Nanobody swaps against a RelE/ParE family toxin from Duganella

The site on this target, a type II toxin-antitoxin system RelE/ParE family toxin from Duganella, posed a problem of mixed chemistry. Its helices carried aromatic rings among acidic and small polar side chains, so a binder had to cover nonpolar surface while paying for any water it stripped from polar groups. Every structure and binding outcome described here was computed, and none was measured.

Target sequence: MFTVVIRPRAAADFEASYDYYARVASPSVAESFSNDFQSVCDLIASLPEIGSRRFAHLFPGKNLRSWSLHRFPVRVVYLVGRKQVEIVAVEHERREPLSASGEQENSRSGAPLRCRAMYAVGNV

Starting nanobody (VHH) sequence: EVQLVESGGGLVQAGGSLGLSCSASGLTSVILSMGWYRQAPGKQREFVARIFLNGITFYADTVKGRFTISRDNAKNTVYLQMNSLKPEDTAVYYCSSKDSGALTYWGQGTLVTVSS

Residues were numbered sequentially along each chain, with no antibody scheme. In the starting model, binder V30 and L32 in CDR1 lay against target P27 and against target Y18 and A22, respectively. CDR2 gathered F52, I56 and F58 around target F14, while its N54 hydrogen-bonded to target S34 and N35. In CDR3, K98 formed salt bridges with target E15 and D19. Each candidate was made from the parent sequence, meaning the best design up to that point, and compared with it. All swaps were in the binder.

The first candidate combined L32→H and S33→P in CDR1, and the predicted consequence for complex formation was a loss. L32 had rested on target Y18 and A22, with a backbone hydrogen bond to Y18, while S33 only grazed target E15. The variant could not be placed reliably. A more polar side chain or a proline-constrained backbone might have disturbed the loop, but the two effects could not be separated.

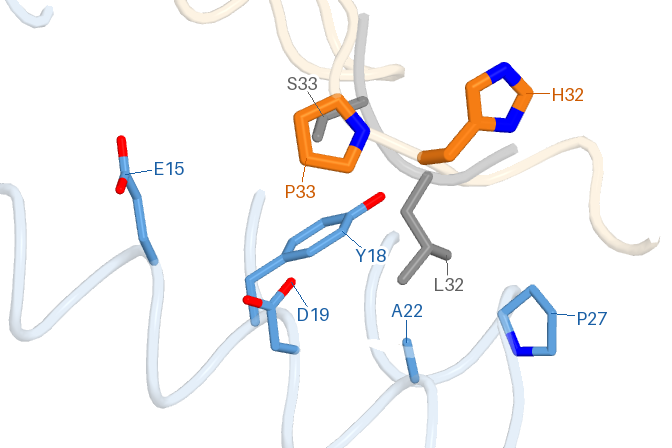
L32→H and S33→P near target E15, Y18, D19, A22 and P27, with old side chains gray, new ones orange and target residues blue. These views use one predicted model apiece and draw its polar contacts as dashes; some don't hold up in repeat predictions, and the text doesn't count them.

In models of the complex, the candidate with F52→V in CDR2 and K98→Y in CDR3 bound less favorably than the parent sequence. F52 had covered target F14, E15 and Y18, and K98 had paired with target E15 and D19. No dependable pose emerged. The swaps removed both a packing ring and a positive charge, and either loss could have been responsible.

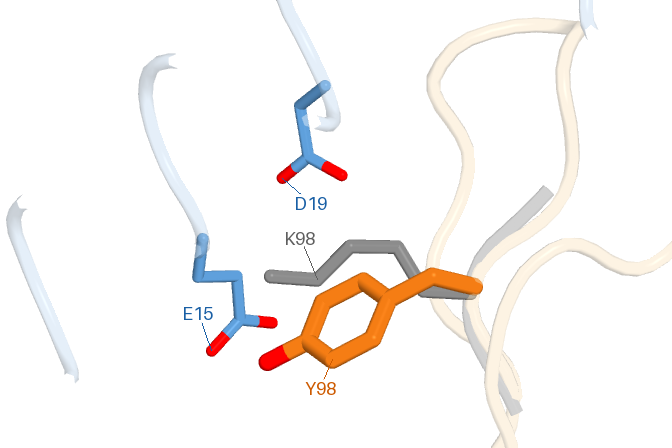
K98→Y laid onto the parent's pose, beside target E15 and D19.

Relative to the parent sequence, L32→Y alone made the predicted interaction weaker. Leucine had fitted against target Y18 and A22, whereas the tyrosine variant had no trustworthy binding geometry. The larger ring or its hydroxyl may have been hard to accommodate against that helix.

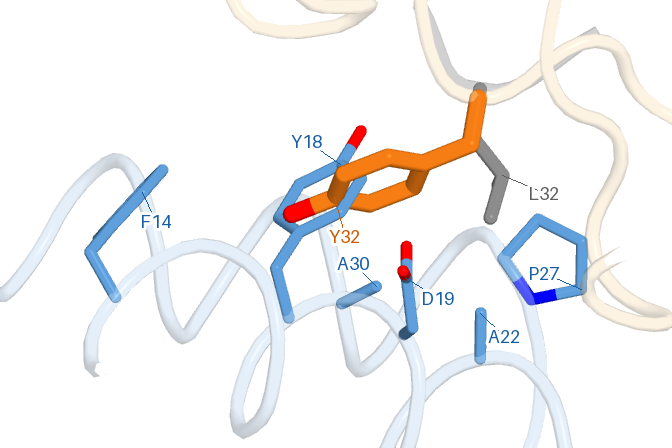
L32→Y overlaid on the parent's pose, among target F14, Y18, D19, A22 and P27.

Computed binding after L32→F deteriorated too, and the leucine's contacts with target Y18 and A22 again gave way to an uncertain pose. Phenylalanine lacks the hydroxyl, so polarity alone was an unlikely explanation. Histidine, tyrosine and phenylalanine all put a rigid, flat ring at this position, which suggested that a branched aliphatic side chain suited the space better.

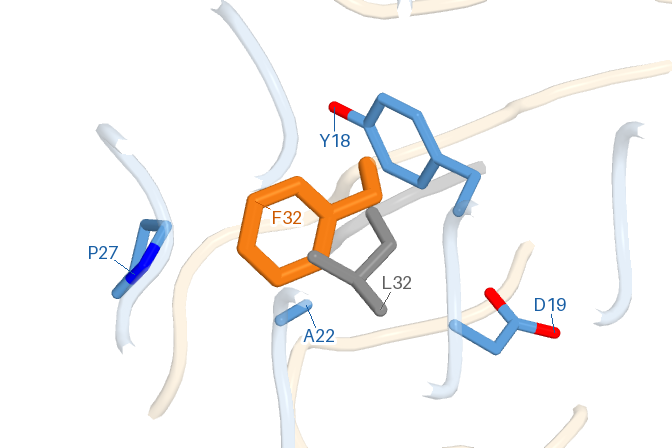
L32→F with target Y18, D19, A22 and P27.

The F52→I candidate, modelled with the target, came out as a weaker binder. Isoleucine kept this CDR2 position hydrophobic, yet no reliable arrangement replaced the ring's packing on target F14, E15 and Y18. The likely reading was that the target's aromatic side chains favored a broad ring as their partner.

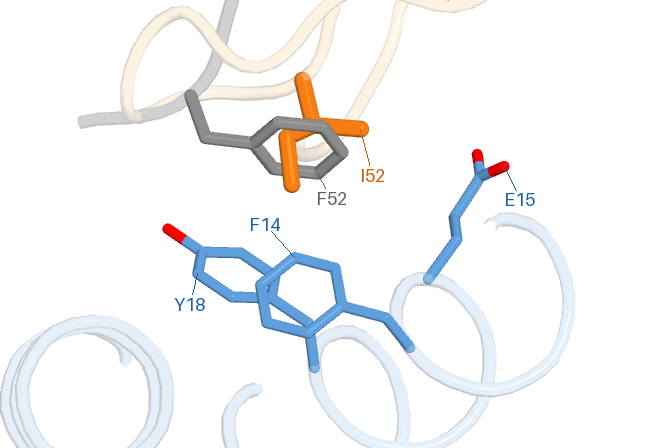
F52→I with target F14, E15 and Y18.

Grafting I56→L in CDR2 and A102→V in CDR3 onto the parent sequence improved its predicted grip. I56 had touched target F14, S34, F37 and Q38, and L56 kept only the aromatic partners, F14 and F37. A102 had made no lasting contact, but the larger valine reached target D19 and R23. The pose shifted, and binder L32 gained contact with target P27. Better aromatic packing and the longer reach of CDR3 were both plausible contributors, though neither was isolated. Both swaps were carried forward.

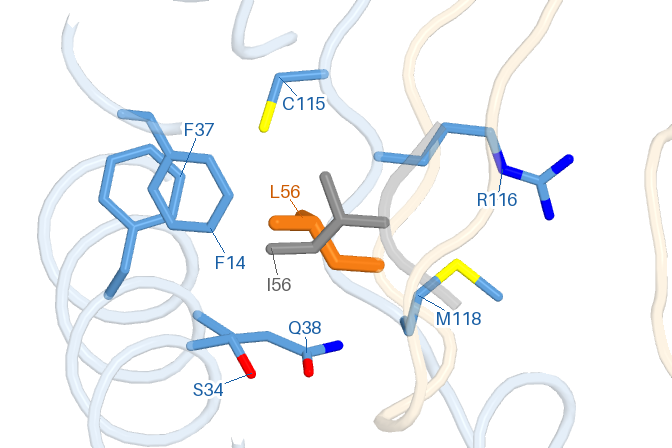
I56→L among target residues including F14, S34, F37 and Q38.

For V30→S in CDR1 with T57→A in CDR2, the predicted result was a large gain. S30 lay against target P27 as valine had. T57 had shared a backbone hydrogen bond with target R116, whereas A57 only brushed target M118 and Y119. These local changes did not explain the gain. Elsewhere, binder L53 acquired a backbone hydrogen bond to target Y18 and packing against P27 and E31, while binder L32 stopped packing on Y18. The smaller side chains may have let the loops settle differently, and both entered the parent sequence.

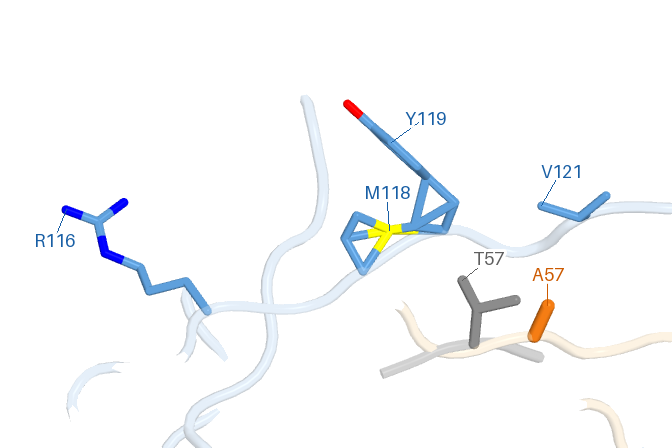
T57→A with target R116, M118, Y119 and V121.

In the computed complex, the K98→R candidate bound more favorably than the parent sequence. Lysine had bridged to target E15 and D19, while arginine paired with D19 alone and also packed against it. As the binder repositioned, its L32 regained packing on target Y18, its framework F47 met target Y119, and its A57 formed a backbone hydrogen bond with target G122. Arginine keeps the charge but spreads it over a flat group, which may have suited this arrangement. The swap was kept.

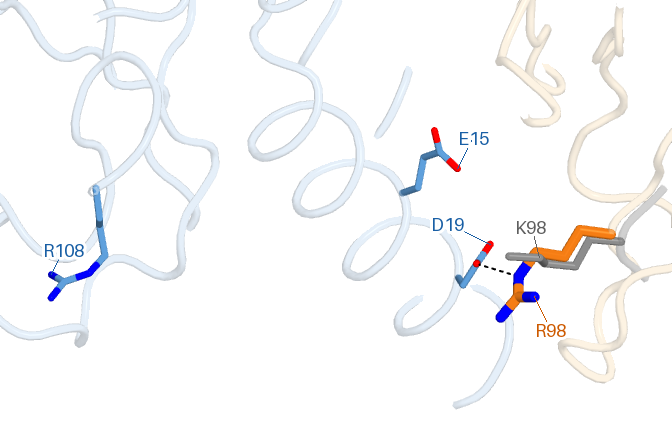
K98→R with target E15, D19 and R108.

Compared with this updated parent, N54→A in CDR2 made the modelled interaction far weaker. Asparagine had hydrogen-bonded to target S34, including its backbone, and to N35. Alanine, with no polar side chain, merely skimmed target E31, N35 and N123. The pose moved, separating binder F47, A57 and F58 from target Y119, G122 and V121, respectively. The amide thus appeared to help position the wider interface.

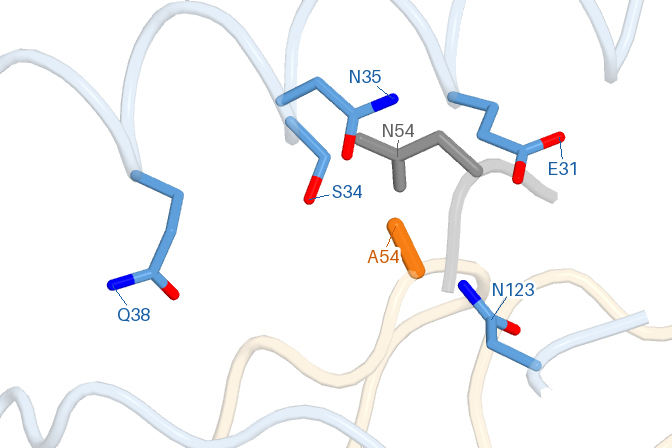
N54→A with target E31, S34, N35, Q38 and N123.

Predicted binding after A57→F deteriorated sharply. In CDR2, alanine had paired its backbone with target G122 and sat against N123, but phenylalanine found no stable partner. Binder S30 and L53 also lost target P27, and L53 lost its hydrogen bond to target Y18. A bulky ring probably prevented the close approach that backbone pairing needs.

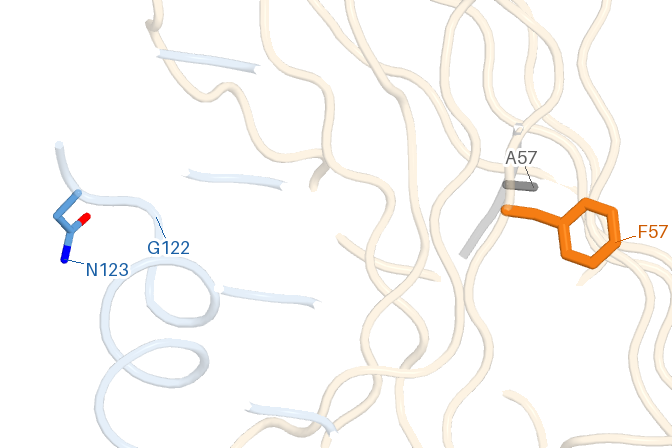
A57→F with target G122 and N123.

Modelled in the complex, the CDR3 candidate S100→G was a much weaker binder. Serine had made only glancing contact with target R23 and P27, and glycine made none that persisted, a difference too small to explain the outcome. The pose changed, however, and binder S30 and L53 came away from target P27. Added loop flexibility was one possible cause.

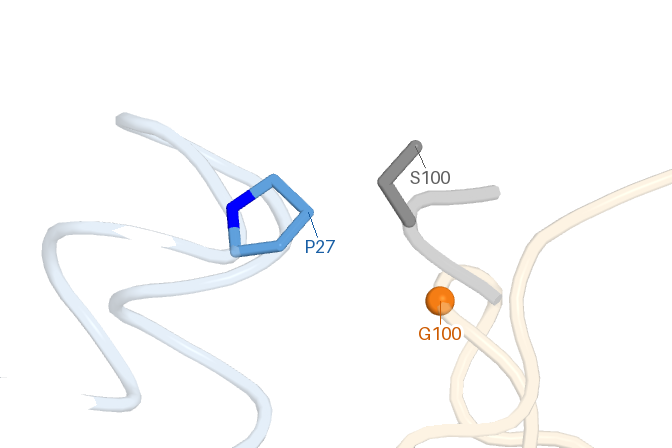
S100→G with target P27.

Introducing N54→T into the parent sequence greatly loosened its expected grip. The hydrogen bonds to target S34 and N35 gave way to a complex too uncertain to interpret. Threonine can hydrogen-bond, but it is shorter and branches near the backbone. Together with the alanine result, this pointed to the reach and geometry of the asparagine amide.

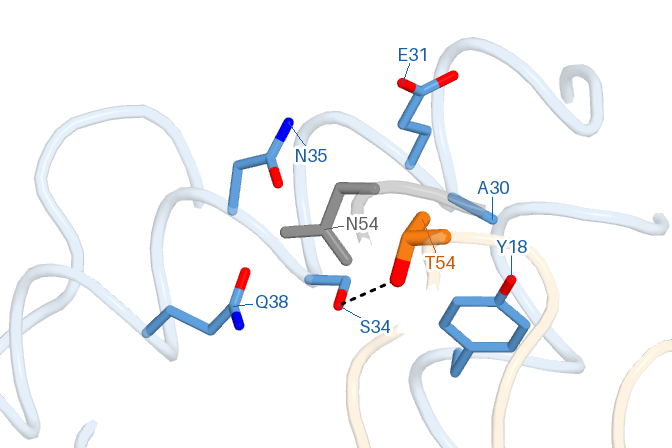
N54→T among target residues including E31, S34, N35 and Q38.

Pairing F52→T with L53→D in CDR2 brought a large predicted loss in complex formation. F52 had lain on target F14, E15 and Y18, and L53 on target P27 and E31. The candidate had no credible pose. It removed nonpolar surface at neighboring positions and may have set a negative charge beside target E31, although the share of each swap was unknown.

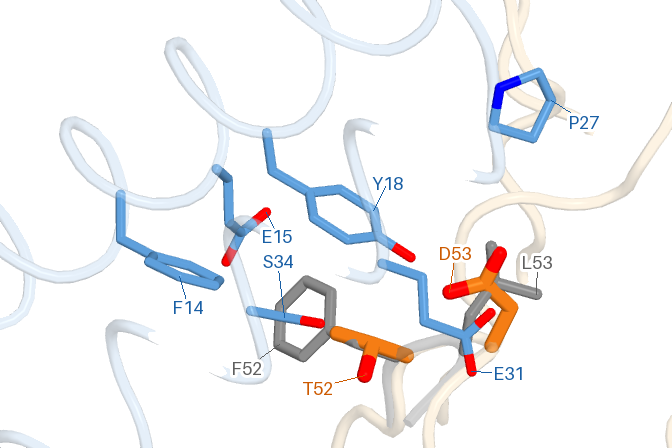
F52→T and L53→D laid onto the parent's pose, with target F14, E15, Y18, P27, E31 and S34.

In the calculations, the F58→R candidate bound far less favorably than the parent sequence. This CDR2 ring had nestled among target I6, A11, F14, F37, Y119 and V121, a largely nonpolar pocket spanning helices and strands. The arginine variant could not be positioned with confidence, plausibly because the pocket offered little compensation for burying a charge.

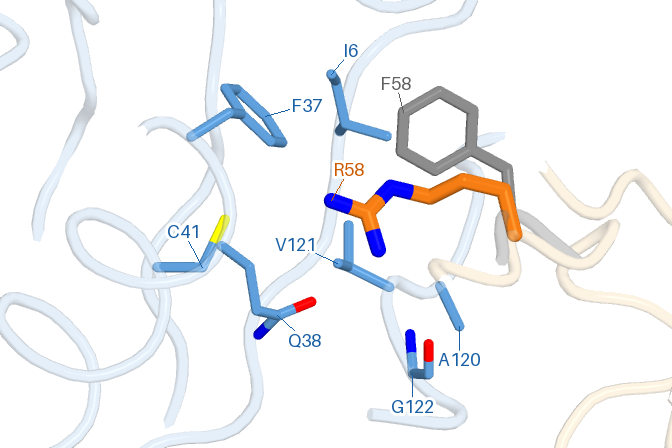
F58→R overlaid on the parent's pose, near target residues including I6, F37, Q38 and V121.

Against the parent sequence, L53→R in CDR2 with V102→G in CDR3 weakened the computed interaction. R53 formed a salt bridge with target E31, replacing leucine's packing on P27 and E31 and its backbone hydrogen bond to target Y18. G102 gave up valine's contacts with target D19 and R23, and binder S30 left target P27. The new charge pair apparently did not repay these combined losses.

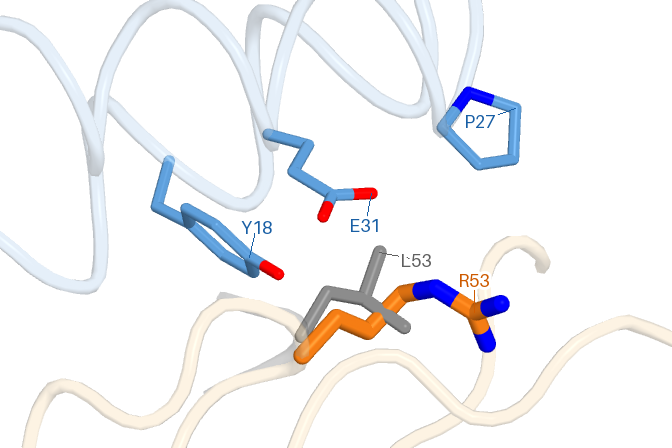
L53→R with target Y18, P27 and E31.

After F52→D and Y59→N, both in CDR2, modelled binding deteriorated severely. Y59 had paired its backbone with target A120 and had both packed against and hydrogen-bonded to target N123. No reliable pose remained to inspect. Aspartate in place of the ring that covered target F14, E15 and Y18 could have lost packing and repelled E15. That fitted the other swaps at position 52, but the change at 59 might also have contributed.

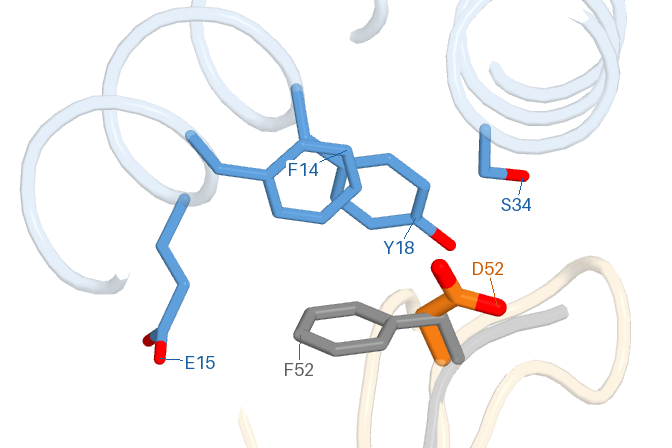
F52→D laid onto the parent's pose, with target F14, E15, Y18 and S34.

The CDR2 candidate carrying N54→L and Y59→I was predicted to be a far weaker binder. L54 leaned on target E31 without the hydrogen bonds to S34 and N35. I59 touched target M118, and its backbone paired with target Y119 and V121 instead of A120. In the shifted pose, binder L56 gained target Y119 and binder F47 lost it, while binder S30 lost target P27 and binder L32 lost its hydrogen bond to target Y18. The altered strand pairing seemed a poor substitute, though losing the asparagine alone had already been costly.

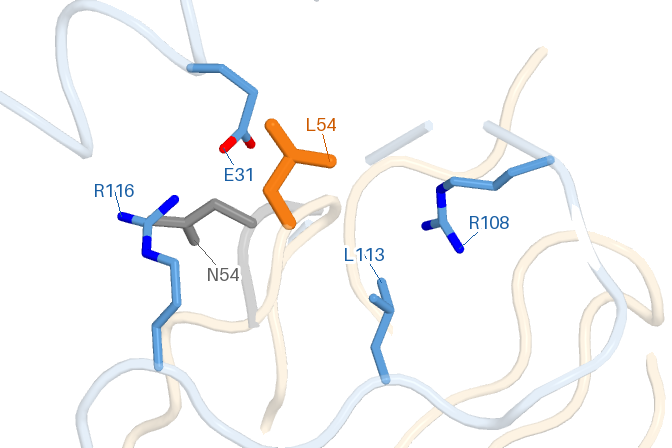
N54→L with the old binder laid onto the new pose, near target E31, R108, L113 and R116.

Adding L53→R and V102→A to the parent sequence greatly loosened its predicted hold. R53 again traded leucine's contacts for a salt bridge with target E31, and A102 no longer held target D19 and R23. This time the pose moved, and binder S30, F47 and A57 lost target P27, Y119 and G122, respectively. The drop was larger than with glycine at 102, which the local contacts did not explain, since neither small residue kept a steady contact.

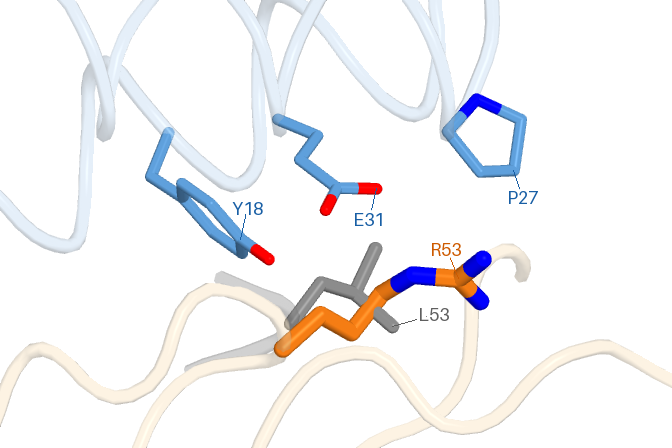
L53→R beside target Y18, P27 and E31.

The best design overall was the parent sequence established by K98→R. It carried V30→S, I56→L, T57→A, K98→R and A102→V, and was predicted to bind far better than the starting nanobody, with a confidently modelled interface.

Final sequence: EVQLVESGGGLVQAGGSLGLSCSASGLTSSILSMGWYRQAPGKQREFVARIFLNGLAFYADTVKGRFTISRDNAKNTVYLQMNSLKPEDTAVYYCSSRDSGVLTYWGQGTLVTVSS

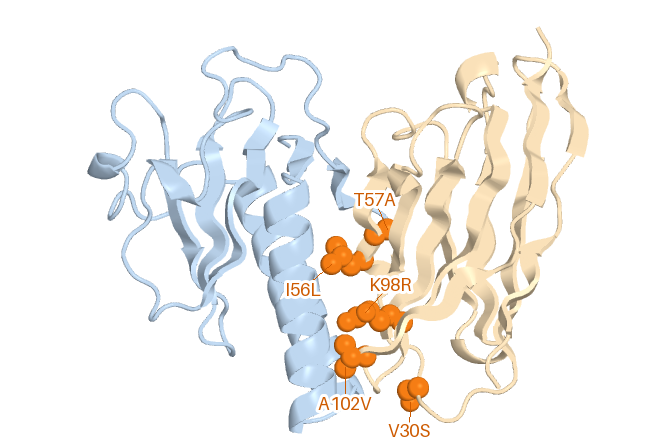
The whole final complex, with the target pale blue, the binder pale orange and the side chains that differ from the start as orange spheres.

The predictions favored an interface centered on the binder's CDR2. They preferred phenylalanine at 52 against target F14 and Y18, phenylalanine at 58 in the nonpolar pocket, and asparagine at 54 for hydrogen bonds to target S34 and N35. Leucines at binder 53 and 56 supplied the surrounding packing, although these positions were only changed alongside others. A small A57, together with Y59, paired the binder's backbone with the target strand at G122 and A120. Binder framework residues F47, D61, K64 and I69 extended the contact along target M118 to N123.

Around that center, the models favored leucine at binder 32 against the target's Y18 helix and arginine at binder 98 facing target D19. Serine was preferred to glycine at binder 100, while binder S30 and V102 were supported as members of paired swaps. The predictions argued against rings at binder 32, bulk at 57, loss of the ring at 52, loss of the amide at 54 and a positive charge at 58. Candidates that put a charge at binder 53 were also disfavored, even when it formed a salt bridge.